Interviewer: The target is a Ner winged helix-turn-helix DNA-binding domain-containing protein from Gammaproteobacteria.

Target sequence: MKSDWHPADIVAAVRKTGISLSELSRRSGLSSATLQNAIHRRYPKGQRLIAEHIGVHPSEIWPSRYEGKIQK

Starting minibinder: SRLERKLKKLSVEELKKLAKIVKKEFGERAKSNPDMQDILNEIANPESDSDLRDTIESAGSFEGDESIEELIKLL

Predicted structure:
């Protein structure tokens, strides 16, 4: 069973694209702190925004939340 | 989480009633907390019932899961 990414790895993946999580949040039309809610909580809009920016499906980052898409 | 399990037990009608209660009860705090306001806006206009359930769960980050669990008792 895949495990969810560690919060540090998610933040790092966003930073590797050249911007911070706060800047991604602002670019998405949200407050600078909003996307941090997606790191530790099941915030679907935020999780989709982060995953799209990184270039993967949200189920790769949060398998526990997207159980119907988890590969065995 | 305990809150997640309680939210999964709610009918769609109960979930929508809870959304209104949460928006009302958290609204004043959201005026000084813009990320809280963004979450409440999503609760008010979710893409799906599943999104609504999960977005309400995420609101526990602001005042604690127990605050939402107490509001569930009002249904």
């Amino acid at each position: 069973m895949k495990s969810d990414w560690h919060p540090a790895d998610i933040v790092a993946a966003v930073r590797k694209t050249g911007i911070s999580l706060s800047e991604l949040s602002r670019r998405s039309g949200l407050s600078s702190a909003t996307l941090q809610n997606a790191i530790h909580r099941r915030y679907p809009k935020g999780q989709r925004l982060i995953a799209e920016h990184i270039g993967v499906h949200p189920s790769e980052i949060w398998p526990s939340r997207y159980e119907g898409k988890i590969q065995k | 989480s305990r809150l997640e399990r309680k939210l999964k037990k709610l009918s769609v009608e109960e979930l929508k009633k809870l959304a209104k209660i949460v928006k009302k009860e958290f609204g004043e705090r959201a005026k000084s907390n813009p990320d809280m306001q963004d979450i409440l806006n999503e609760i008010a206009n979710p893409e799906s019932d599943s999104d609504l359930r999960d977005t309400i769960e995420s609101a526990g980050s602001f005042e604690g899961d127990e605050s939402i669990e107490e509001l569930i008792k009002l249904l």

Designer: All structures here are computed, so every effect on binding is a prediction, not a measurement.

Interviewer: What happens with D38I+D51W+T55D?

Designer: Predicted binding is greatly reduced, with no reliable pose. In binder helix 3, Asp38 hydrogen-bonds to target Thr34 and the Ser31 backbone; in helix 4, Asp51 forms a salt bridge with target Arg48. Isoleucine and tryptophan cannot reproduce these bonds, which may explain the loss. The starting design remains the running best.

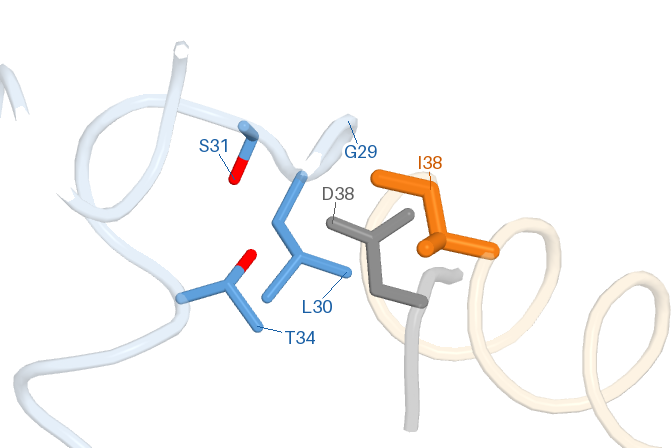
D38I near target Leu30, Ser31 and Thr34, with the old side chain gray, the new one orange and target residues blue. These views use one predicted model apiece and draw its polar contacts as dashes; only those that persist from model to model count as bonds in the text.

Interviewer: And E4R+P34G+S61Q?

Designer: This variant is predicted to stabilize the complex greatly and becomes the running best. The contacts don't explain why. In binder helix 1, Arg4 trades a salt bridge with target Arg42 for packing against it, despite their like charges. Binder Gly34 stays peripheral, and Gln61, like the serine, hydrogen-bonds to target Asn37 and rests against Arg41.

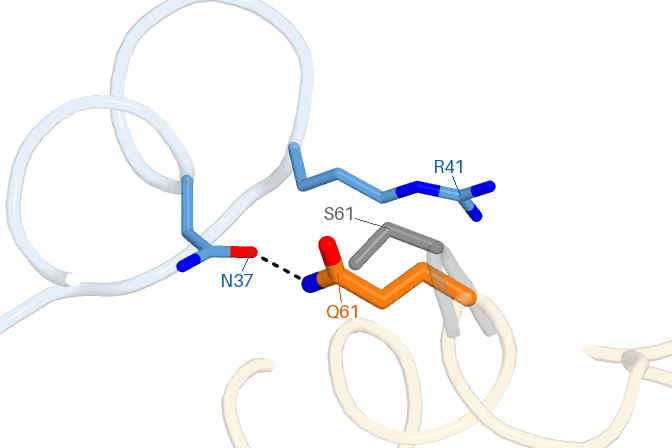
S61Q beside target Asn37 and Arg41.

Interviewer: What about R4Y+D35V+D51W?

Designer: Predicted binding is sharply reduced. Binder Tyr4 only grazes target Arg42. Binder Val35 and Trp51 stay in contact but lose the hydrogen bond to target Asn37 and the salt bridge to target Arg48, respectively. New salt bridges elsewhere apparently don't compensate.

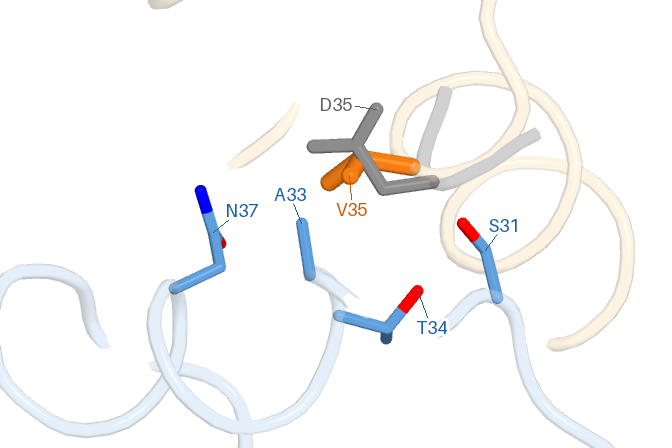
D35V near target Ala33, Thr34 and Asn37.

Interviewer: How does R4M+D38A+E42D fare?

Designer: It is predicted to destabilize the complex severely, leaving its placement uncertain. Binder Ala38 lacks the carboxylate that bonds to target Ser31 and Thr34, and shortening binder Glu42 may pull it away from target Lys45.

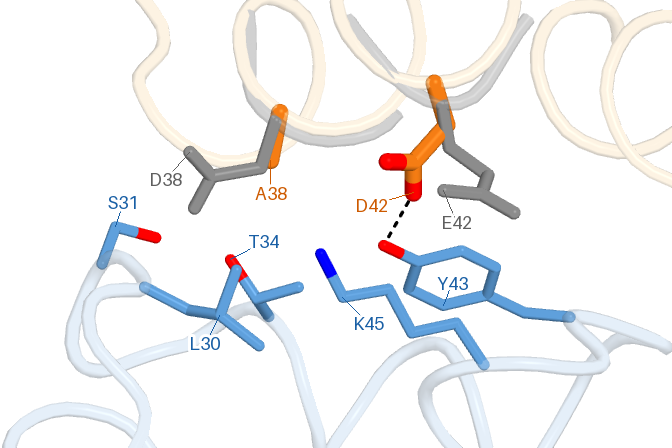
D38A+E42D with target Ser31, Thr34, Tyr43 and Lys45.

Interviewer: And D35S+D38E+T55A?

Designer: Predicted binding is much reduced, and no dependable pose emerges. Binder Glu38 keeps the charge, but its extra length may misplace the hydrogen-bonding group, while Ser35 may not reach target Asn37. Binder Thr55 has little contact to lose.

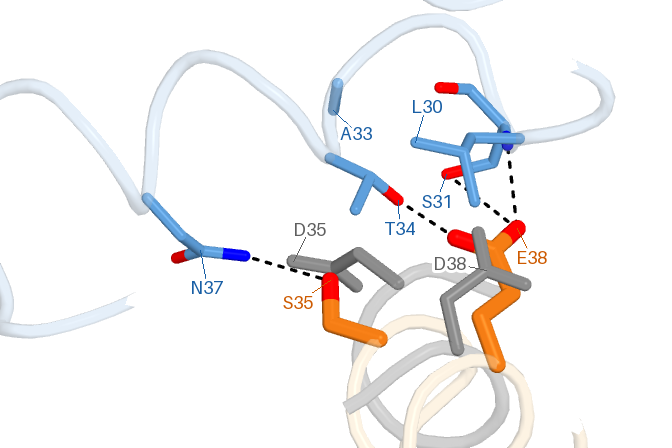
D38E+D35S near target Ser31, Thr34 and Asn37.

Interviewer: What does V12P+D35T+S58L do?

Designer: Predicted binding is improved, making this the running best. Binder Leu58 lies against target Arg41 and Tyr43, which serine only brushes, and its nonpolar bulk plausibly suits the arginine stem and aromatic ring. Binder Thr35 hydrogen-bonds to target Thr34 instead of Asn37. Position 12, in helix 2, makes no lasting contact either way.

Elsewhere, the binder's Gly34 backbone gains a hydrogen bond to target Ser31, and binder Gln61 switches its bond from target Asn37 to Arg41. Binder Ile39 loses its packing with target Tyr43, and binder Glu47 its salt bridge with target Arg48. No single mutation can take the credit.

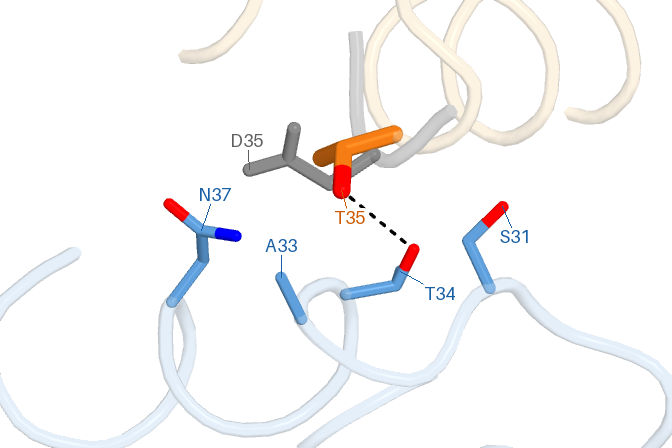
D35T beside target Ser31, Thr34 and Asn37.

Interviewer: How about R4A+E47S+D54N?

Designer: Predicted binding is reduced. Binder Ala4 loses contact with target Arg42, while loop position 47 stays marginal. Binder Asn54 still sits against target Arg42 and Pro44, but a neutral amide may suit this basic surface less than aspartate does.

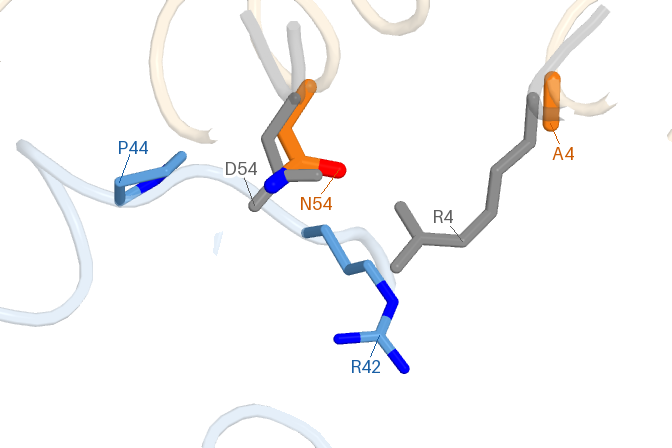
D54N+R4A with target Arg42 and Pro44.

Interviewer: And R4Y+L58D+Q61Y?

Designer: These mutations are predicted to destabilize the complex greatly, with no trustworthy pose. Binder Asp58 puts a short, charged group where leucine covers target Arg41 and Tyr43, and binder Tyr61 may be unable to copy glutamine's hydrogen bond.

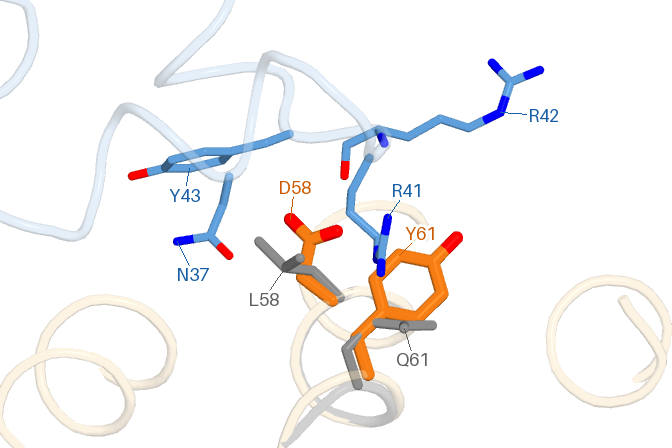
L58D+Q61Y near target Arg41 and Tyr43, with the variant laid onto the earlier design's pose.

Interviewer: What comes of D38Y+L58W+F62K?

Designer: Predicted binding is far lower, and the new contacts are uncertain. Binder Tyr38 removes the carboxylate serving target Ser31 and Thr34, and tryptophan may be too large for the leucine site. Binder Phe62 hardly meets the target, so any effect there could be indirect.

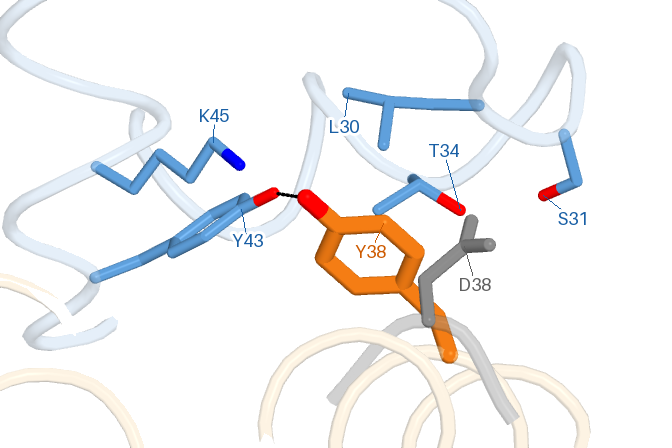
D38Y among target Leu30, Ser31, Thr34 and Tyr43.

Interviewer: What about G34N+T35L+Q61E?

Designer: Predicted binding is strongly reduced, without a settled pose. Binder Leu35 has no hydroxyl to offer target Thr34, and replacing binder Gly34 may disturb its backbone bond to target Ser31. An acid at position 61, by target Arg41, doesn't rescue the combination.

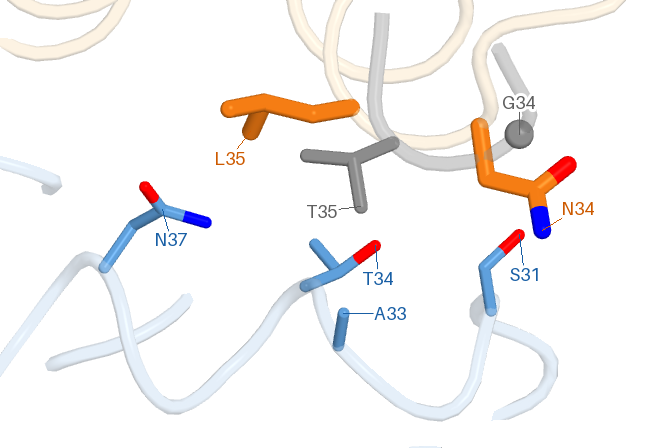
T35L+G34N near target Ser31 and Thr34, with the variant laid onto the earlier design's pose.

Interviewer: And T35Y+E42F+S50F?

Designer: A large destabilization is predicted, with no clear docking arrangement. Binder Phe42 cannot keep glutamate's hydrogen bond to target Tyr43, and binder Tyr35 may crowd target Thr34. Binder Ser50 has no stable contact to lose.

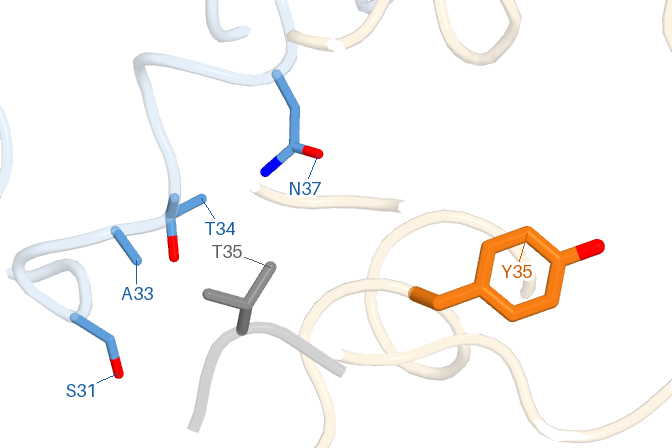
T35Y near target Thr34 and Asn37, with the variant laid onto the earlier design's pose.

Interviewer: How does R4Q+S50Y+Q61Y compare?

Designer: Predicted binding is greatly reduced. Binder Tyr50 gains contact with target Pro44 and Lys45, but neighboring binder Asp51 loses its hold on target Pro44 and Arg48, suggesting displacement. Binder Tyr61 touches target Arg41 without the hydrogen bond, and binder Gln4 scarcely reaches target Arg42.

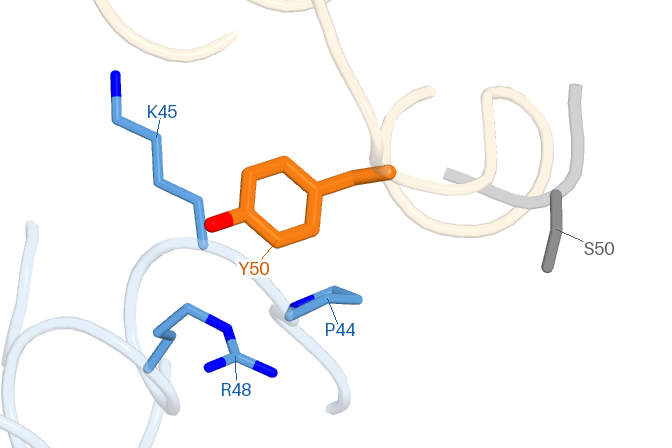
S50Y near target Pro44, Lys45 and Arg48, with the old binder laid onto the new pose.

Interviewer: What happens with R4E+D54E+L58F?

Designer: The variant is predicted to destabilize the complex severely. Binder Glu4 doesn't recover its original salt bridge with target Arg42, and binder Glu54 loses contact with that arginine. Binder Phe58 additionally reaches target Asn37, yet the hydrogen bonds from binder Gly34 and Gln61 disappear. The larger side chains may shift the fit.

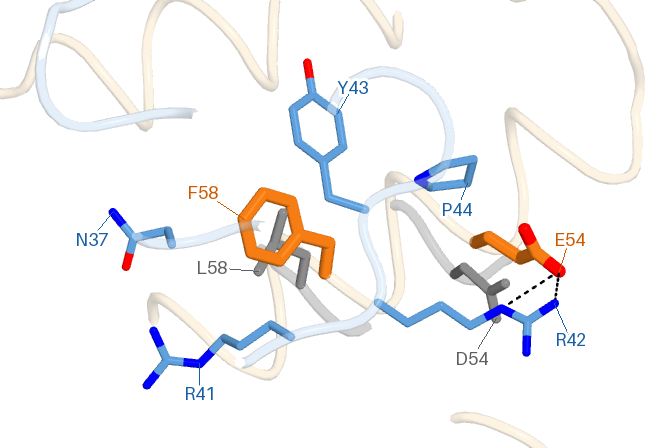
L58F+D54E with target Asn37, Arg41, Tyr43 and Pro44.

Interviewer: And T35N+E42M+S50L?

Designer: Predicted binding is sharply reduced, and the binder cannot be placed reliably. Binder Met42 lacks the carboxylate that bonds to target Tyr43 beside the positive Lys45. Binder Asn35 remains polar but may have the wrong shape for target Thr34.

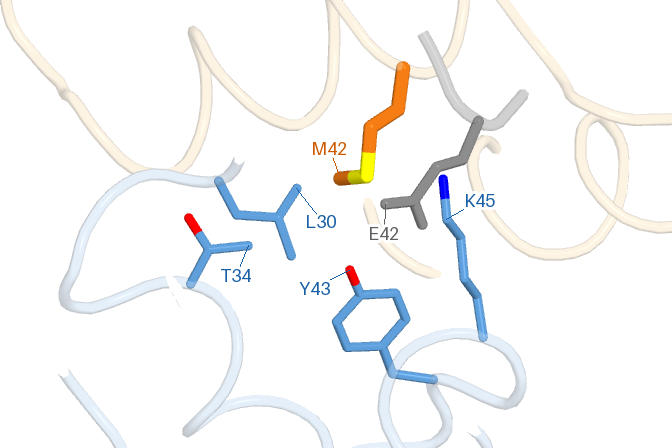
E42M beside target Tyr43 and Lys45.

Interviewer: What does D38K+D51R+D54M do?

Designer: It is predicted to destabilize the complex greatly, leaving no credible pose. The binder loses acids facing a basic surface. Its Arg51 would probably repel target Arg48, and its Lys38 cannot accept a hydrogen bond from the target's Ser31 backbone.

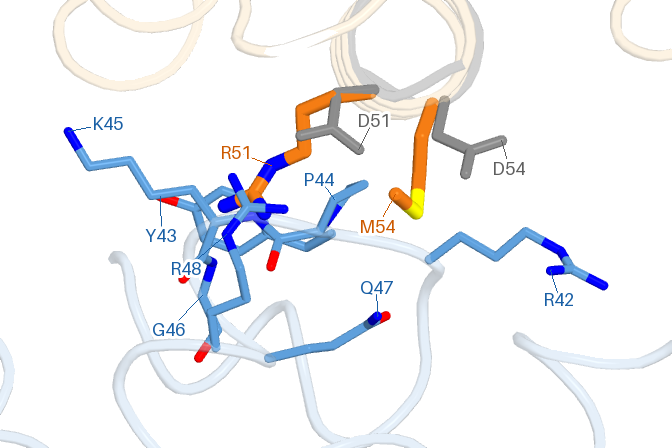
D54M+D51R near target Arg42, Pro44 and Arg48, with the variant laid onto the earlier design's pose.

Interviewer: How about G34L+E57D+F62D?

Designer: Predicted binding is much reduced, with the pose unresolved. Binder Leu34 may hinder the backbone's approach to target Ser31. Binder Glu57 and Phe62 only skim the target, so their contacts explain little, though aspartates could weaken helix 4.

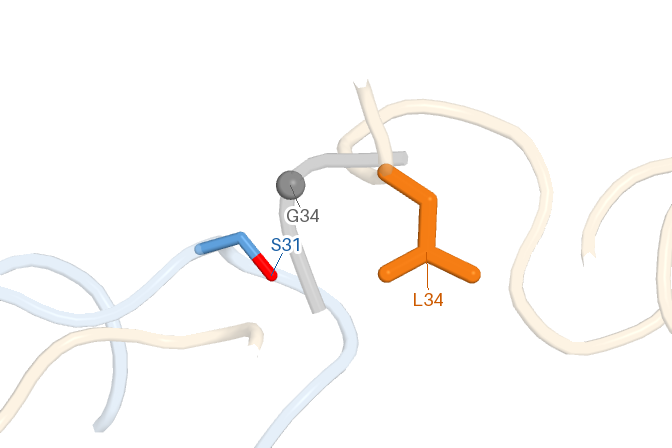
G34L beside target Ser31.

Interviewer: And D38T+D51E+D54E?

Designer: Predicted binding is heavily reduced, again with no dependable pose. Binder Thr38 may not reproduce aspartate's bonds to target Ser31 and Thr34. The glutamates preserve charge but might be too long to fit around target Pro44.

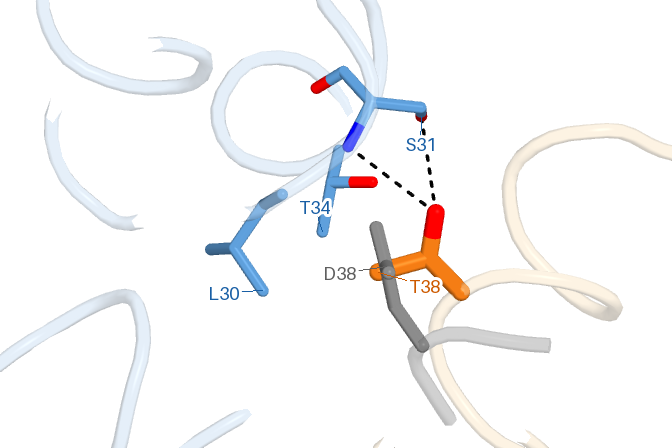
D38T near target Leu30, Ser31 and Thr34.

Interviewer: What about R4K+E47D+F62V?

Designer: This variant is predicted to destabilize the complex strongly, although binder Asp47 gains a salt bridge with target Arg48. Binder Lys4 keeps its charge but only grazes target Arg42, and binder Val62 loses a faint contact with target Asn37. Lost packing may contribute, but the contacts don't explain so large a drop.

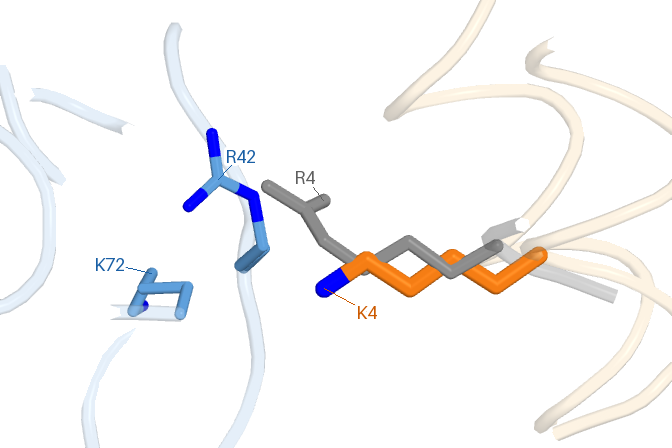
R4K with target Arg42 and Lys72.

Interviewer: How does R4V+E57R+L58V fare?

Designer: Predicted binding is greatly reduced. Binder Val4 and Arg57 make no lasting target contact. Binder Val58 still meets target Arg41 and Tyr43, but binder Gly34 and Gln61 lose their hydrogen bonds. Gains elsewhere, including a salt bridge from binder Asp51 to target Arg65, apparently fall short.

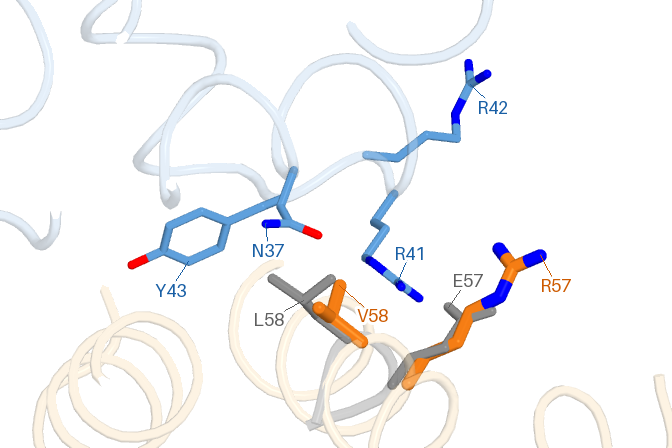
L58V+E57R near target Arg41, Arg42 and Tyr43.

Interviewer: Which design is best overall?

Designer: The one carrying E4R+P34G+S61Q and V12P+D35T+S58L. Its predicted binding is greatly improved over the start, and its interface is modeled with confidence.

Final sequence: SRLRRKLKKLSPEELKKLAKIVKKEFGERAKSNGTMQDILNEIANPESDSDLRDTIELAGQFEGDESIEELIKLL

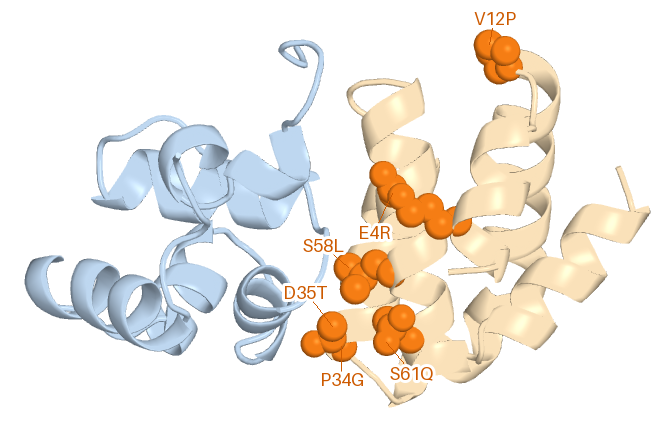
The whole final complex, with the target pale blue, the binder pale orange and side chains that differ from the start as orange spheres.

Interviewer: What does this target want from a binder?

Designer: The mutations always come in groups, so each preference is an inference. On binder helix 3, the predictions favor compact hydrogen-bonding residues: Gly34, Thr35 and Asp38 facing target Ser31 and Thr34. Binder Glu42 adds a longer acid beside target Tyr43 and Lys45. Every variant replacing binder Asp38 or Glu42 lacks a reliable pose.

On helix 4, they favor short acids at 51 and 54 around target Pro44, with binder Asp51 paired to target Arg48. They also favor a medium nonpolar leucine at 58 against target Arg41 and Tyr43, and a neutral, hydrogen-bonding glutamine at 61. On helix 1, they favor Arg4 against target Arg42, despite the like charges.

The predictions argue against adding bulky aromatics to this interface, removing or resizing its central acids, and gaining new contacts at the cost of the hydrogen bonds and salt bridge that carry it.